Engineer: The target is a Dabb family protein from Bacteroidota. Its site is a mostly helical surface, with neighboring loop and strand residues, and the binder is a nanobody.

Target sequence: MSIDLSKDGSSFVHHVFFYLKNPDNASAAEQLIDGLKKLTQVPTIQYYHIGLPAPTDRDVILGDYSISWLCLFKNLEEEEIYQSHPIHLKFIEECAHLWEKVEVFDSI

Starting nanobody: QLQLVESGGGLVQAGGSLRLSCTASGSVAHMGWFRQGPGKEREFVAVINLSLGRIYYVDSVKGRFTISRDNAKNTLYLQMNSLKSEDTAVYYCAAKRGRHDMQLYWGKGTRVTVSS

The two are predicted to dock like this:
Amino acid sequence: MSIDLSKDGSSFVHHVFFYLKNPDNASAAEQLIDGLKKLTQVPTIQYYHIGLPAPTDRDVILGDYSISWLCLFKNLEEEEIYQSHPIHLKFIEECAHLWEKVEVFDSI
Amino acid sequence: QLQLVESGGGLVQAGGSLRLSCTASGSVAHMGWFRQGPGKEREFVAVINLSLGRIYYVDSVKGRFTISRDNAKNTLYLQMNSLKSEDTAVYYCAAKRGRHDMQLYWGKGTRVTVSS
Repeated sequence: MSIDLSKDGSSFVHHVFFYLKNPDNASAAEQLIDGLKKLTQVPTIQYYHIGLPAPTDRDVILGDYSISWLCLFKNLEEEEIYQSHPIHLKFIEECAHLWEKVEVFDSI
Repeated sequence: QLQLVESGGGLVQAGGSLRLSCTASGSVAHMGWFRQGPGKEREFVAVINLSLGRIYYVDSVKGRFTISRDNAKNTLYLQMNSLKSEDTAVYYCAAKRGRHDMQLYWGKGTRVTVSS
């Protein structure tokens, strides 16, 4: 799959940082990662990355999140479809109890 | 906080119909239904994305269940036709306030029992 960053085929980047209630609990992290693996099945997702904080240490690096969820969509409408998709709703139902907060960065 | 109040559940014979209602106490972006049958995990049934007008149904109810809405009453309906015993469940209304909210709000549920 290729990414088209032209204005007419603009990519929509949806990047979520999860802060777990229990960040030292390996089971909580595994549950969230398993939920995100199911979430990858939403058909409007063009690319995804599930990540952990990288082992980098500079003043500007924000590394206190637990899990990073990056998605690429064709446009805003396809991200809106993702937000109401049954798979996404099921993800919230099963996993929202795991996190204290999320931070979301959307860009085009 | 957003409250969701369901109604319309009951006992019905197989092949019959029921209409469930869910009234939201405030503005919602997505609104829909889940159900939990005896001894089963709660499962998705149907949802409407109110800004896009998109409706999704789980495959097992397509053609039998229909979502509709009364915007003036802030109420979502689930028309359930051709009911089967496997539709027996507690039906929960679920909603998101904002399109990007990472929290679902839930009603207390309404019981539907389909007898043969």

Analyst: Every structure and binding effect here is computed, and none is measured. Numbering runs sequentially along each chain, with no antibody scheme. Each trial is compared with the parent sequence, the best design up to that point.

Engineer: What do the nanobody mutations V47I and L52V, around CDR2, do with H100P in CDR3?

Analyst: They are predicted to impair binding severely, so the parent sequence stays. Originally, V47 rests against target L89, L52 against target E77, E80 and I81, and H100 hydrogen-bonds to target E79. Proline cannot make that bond, but the variant has no reliable placement, so its contacts are unknown.

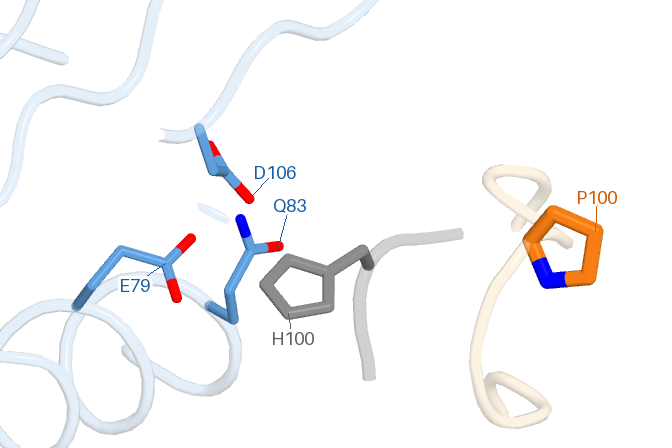
H100P is overlaid on the parent's pose near target E79, Q83 and D106, with the old side chain gray, the new one orange and target residues blue. These views use one predicted model apiece and draw its polar contacts as dashes; the text follows the consensus of the predictions, so the two can differ.

Engineer: What about H100N, M102V and L104Q, all in CDR3?

Analyst: The modelled interaction gets much weaker, with no dependable binding geometry. Binder M102 normally lies against target F18, W99 and V102, and binder L104 against target L89, I92 and E93. Shortening one and making the other polar may leave these largely hydrophobic surfaces poorly covered.

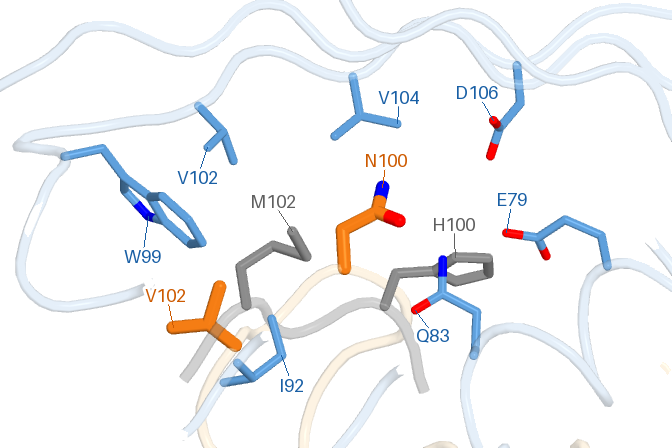
M102V and H100N appear with target E79, Q83, I92, W99, V102, V104 and D106.

Engineer: And H30N, N49H and M102S, one in each CDR?

Analyst: That variant is far inferior by the score and cannot be placed with confidence. In the parent, H30 contacts target Q83 and S84, and N49 hydrogen-bonds to that serine. A bulkier histidine at 49 might disturb the bond, while serine at 102 lacks methionine's hydrophobic reach.

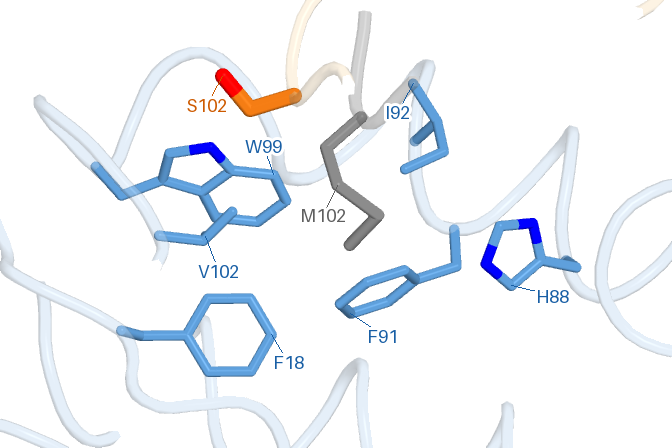
M102S is shown among target F18, H88, F91, I92, W99 and V102.

Engineer: How do K96A, H100G and M102L in CDR3 fare?

Analyst: They are predicted to destabilize the complex greatly, leaving its arrangement uncertain. Binder K96 hydrogen-bonds to the side chain and backbone of target Q83 and lies along L89 and I92. Alanine has neither the amine nor the long carbon chain for this, though the trial does not isolate it.

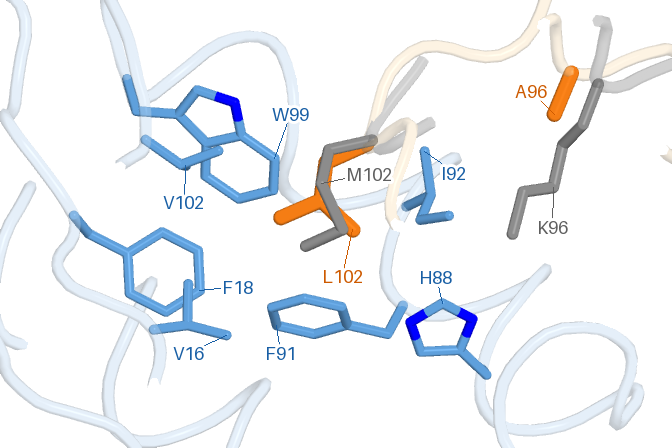
M102L and K96A are drawn with target V16, F18, H88, F91, I92, W99 and V102.

Engineer: Suppose N49L and Y56M in the CDR2 region accompany L104M?

Analyst: The nanobody is predicted to bind much more weakly, and no trustworthy pose emerges. Leucine cannot keep N49's hydrogen bond to target S84, and methionine replaces the ring that Y56 sets against target H85 and P86. Either loss could matter.

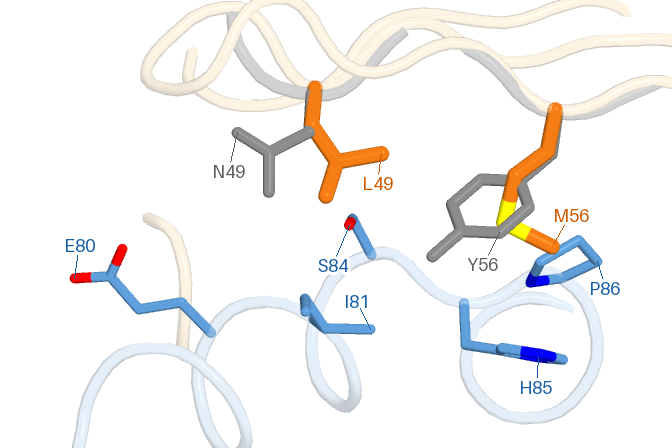
Y56M and N49L are superimposed on the parent's pose beside target E80, I81, S84, H85 and P86.

Engineer: What happens with H30S, L52H and Y56Q?

Analyst: The modelled interaction weakens sharply, and the new contacts are unresolved. Binder L52 and Y56 cover target I81 and P86 respectively, so more polar replacements may suit those nonpolar side chains poorly.

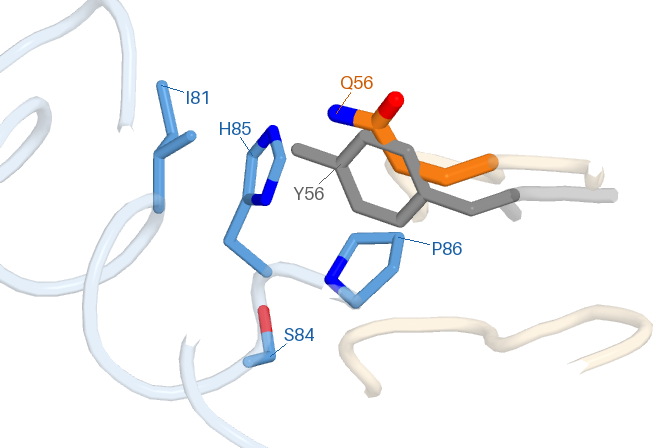
Y56Q is shown with target I81, S84, H85 and P86.

Engineer: And V47Q, M102T and L104R?

Analyst: This set is predicted to impair binding heavily, with no settled orientation. The original hydrophobic side chains meet target residues including L89, I92 and W99. Burying polar or charged groups there is probably costly, even with target E93 nearby as a possible partner for arginine.

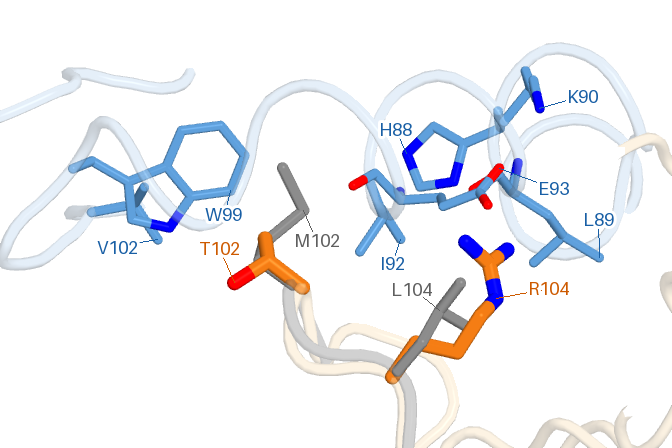
M102T and L104R are laid onto the parent's pose near target H88, L89, K90, I92, E93, W99 and V102.

Engineer: What if the CDR2 region takes L52H, R54Y and Y56L?

Analyst: The result is far inferior by the score. In the parent, L52 and R54 both touch target I81, while Y56 meets target H85 and P86. Reshaping that whole face may spoil the fit, but there is no credible pose to show how.

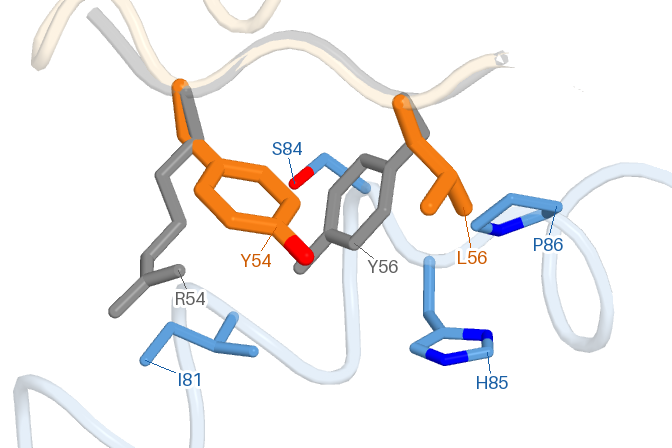
Y56L and R54Y are overlaid on the parent's pose with target I81, S84, H85 and P86.

Engineer: How about L52K and Y56T, with R99K in CDR3?

Analyst: They are predicted to destabilize the complex, though less drastically. Binder R99 has a salt bridge to target E80, whereas K99 only grazes E80 and Q83, so positive charge alone seems insufficient here. Binder K52 merely brushes target E80, and T56 keeps target P86 but loses H85. The hydrogen bonds from binder N49 and H100 to target S84 and E79 also disappear.

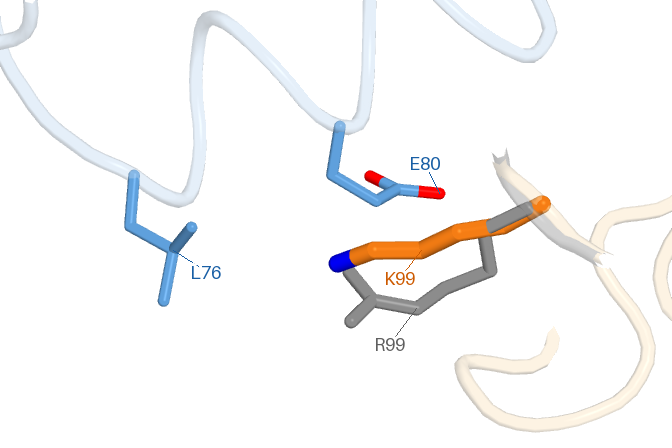
R99K appears beside target L76 and E80.

Engineer: What comes of N49S, Y56I and L104D?

Analyst: The variant is predicted to bind far more weakly, and its position is uncertain. Aspartate at 104 would put a negative charge beside target L89, I92 and acidic E93, a plausible mismatch. The other mutations also shorten a hydrogen-bonding side chain and remove an aromatic ring.

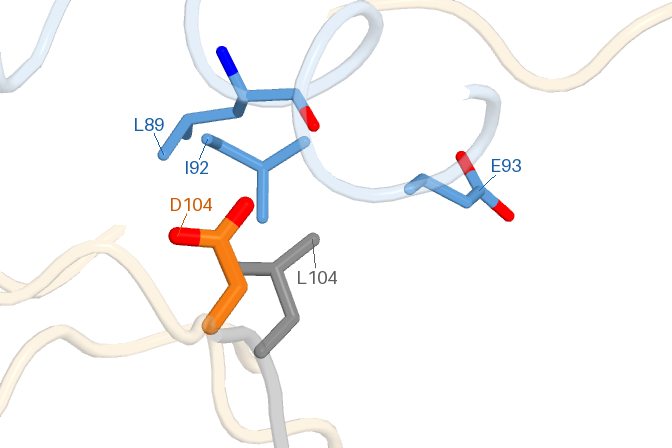
L104D is drawn with target L89, I92 and E93.

Engineer: And L52H, K96H and L104V?

Analyst: The modelled interaction becomes much weaker, without a reliable geometry. Histidine may not reach target Q83 as K96 does, and valine may cover less of target L89 and I92 than leucine. Their effects cannot be separated from that of L52H.

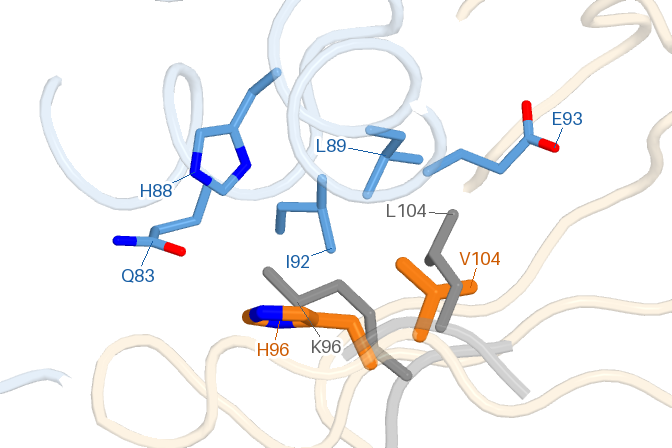
K96H and L104V are shown with target Q83, H88, L89, I92 and E93.

Engineer: What do R99L, D101E and L104M do in CDR3?

Analyst: They are predicted to destabilize the complex severely, and no convincing placement remains. Leucine cannot reproduce R99's salt bridge to target E80, which is one possible cause. Binder D101 only skims target I92 in the parent, but L104 sits against it, so the conservative swaps may contribute too.

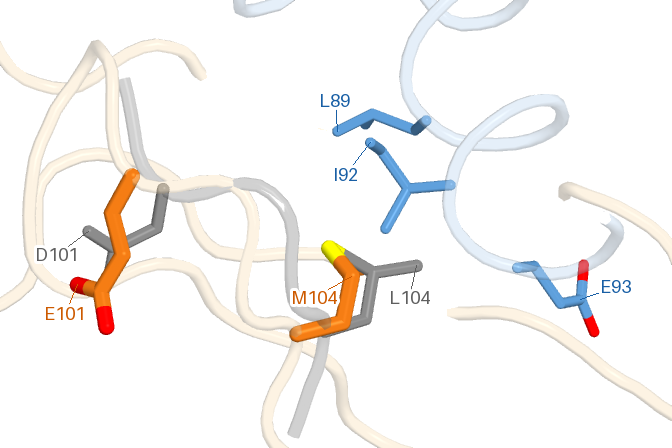
L104M and D101E appear with target L89, I92 and E93.

Engineer: How do H30E and M31E in CDR1 fare with H100S?

Analyst: That combination is inferior by the score. Binder E30 gains a hydrogen bond to target S84 but gives up Q83, and position 31 has no lasting target contact either way. S100 loses the bond to target E79. Binder F34, N49 and Y56 also lose packing against target E93, S84 and H85 respectively, and the losses apparently outweigh the new bond.

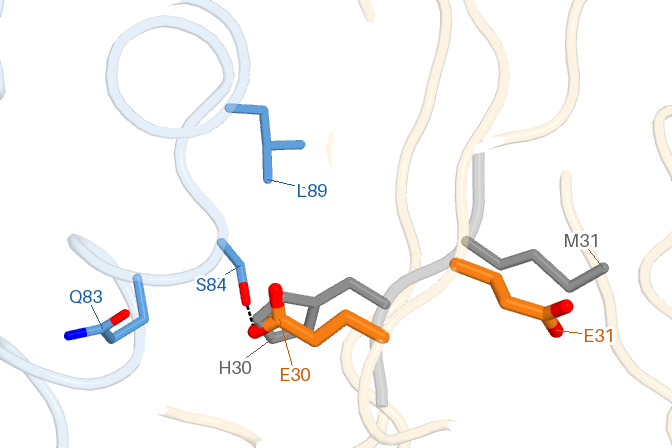
H30E and M31E are drawn with target Q83, S84 and L89.

Engineer: What about Y56F, K96W and H100K?

Analyst: They are predicted to impair binding greatly, so the starting design is still the parent sequence. A rigid tryptophan may not fit where K96 runs past target L89 and I92 to Q83. With other mutations present and no dependable pose, that remains an inference.

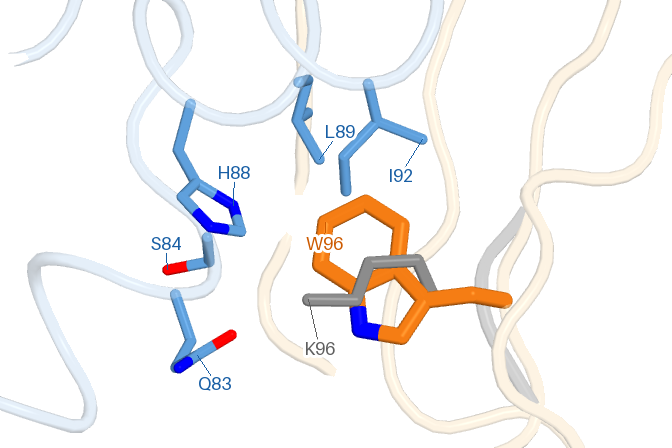
K96W is superimposed on the parent's pose among target Q83, S84, H88, L89 and I92.

Engineer: And S51R and R54I in CDR2, with G98Y in CDR3?

Analyst: This variant is predicted to bind more tightly and becomes the parent sequence. Where S51 hardly reaches target E80, R51 lies against it and forms a salt bridge. I54 keeps the contact with target I81, now pairing hydrophobic side chains, while position 98 makes no steady contact before or after. The salt bridge is a likely contributor, but no mutation is tested alone.

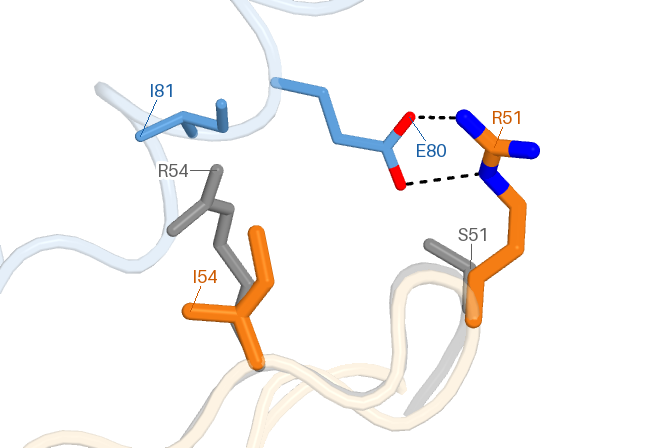
S51R and R54I are shown beside target E80 and I81.

Engineer: What follows from V28T, I55T and R97K, spread across the CDRs?

Analyst: The modelled interaction gets weaker, so these are dropped. None of the positions touches the target consistently in either design, yet binder K96 loses its contact with target I92. A shift in loop shape is possible, but direct contacts at the mutated positions do not explain the result.

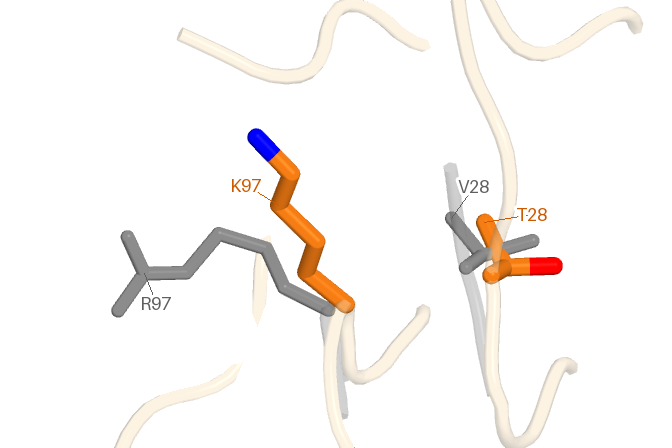
V28T and R97K are shown, with no target residue close enough to draw.

Engineer: How do H30A, H100G and M102L fare?

Analyst: They are predicted to stabilize the complex and are carried forward. In this parent, M102 contacts target F18 and W99, whereas L102 meets target I92, W99 and V102. A30 and G100 only brush target S84 and Q83, where the histidines pack more closely. Elsewhere, binder V47 gains target P86, and binder R99 settles against target L76 and hydrogen-bonds to its backbone. Smaller side chains may let the loops seat differently.

H100G and M102L also occur in the much weaker predicted complex containing K96A. That casts suspicion on losing the lysine, although the parent sequence and position 30 differ as well.

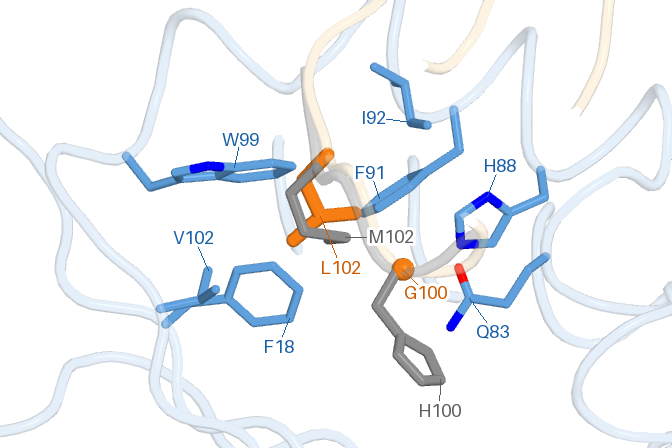
M102L and H100G appear with target F18, Q83, H88, F91, I92, W99 and V102.

Engineer: Which design is best overall?

Analyst: The one carrying H30A, S51R, R54I, G98Y, H100G and M102L. It is far superior to the start by the score, and its interface is predicted with confidence.

Final nanobody: QLQLVESGGGLVQAGGSLRLSCTASGSVAAMGWFRQGPGKEREFVAVINLRLGIIYYVDSVKGRFTISRDNAKNTLYLQMNSLKSEDTAVYYCAAKRYRGDLQLYWGKGTRVTVSS

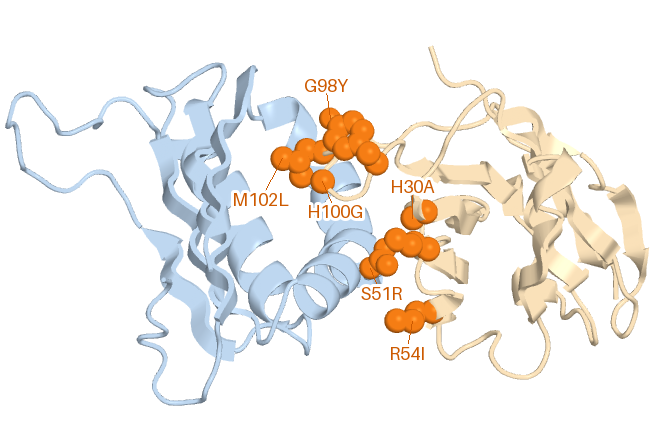
The whole final complex shows the target in pale blue and the binder in pale orange, with side chains that differ from the start as orange spheres.

Engineer: So what does this target want from a binder?

Analyst: The predictions favor arginines facing its acidic patch: binder R51 pairs with target E80, and R99 with target E79 and E80. They also favor keeping binder K96 and N49 for hydrogen bonds to target Q83 and S84.

Hydrophobic side chains suit much of the rest. Binder L52 lies along target E77 and E80, I54 meets target I81, and V47, L102 and L104 together cover target P86, L89, I92, W99 and V102. Aromatic binder residues F44 and Y56 contact target P86, while F34 and W106 contact target E93, which also forms a salt bridge with binder R42. Small residues can be accommodated at binder positions 30 and 100.

The predictions disfavor sets that replace binder N49, Y56, K96 or R99, or put polar groups at 52, 102 or 104, and even conservative changes away from the interface can cost something. Because the mutations come in groups, each preference for a single position is an inference.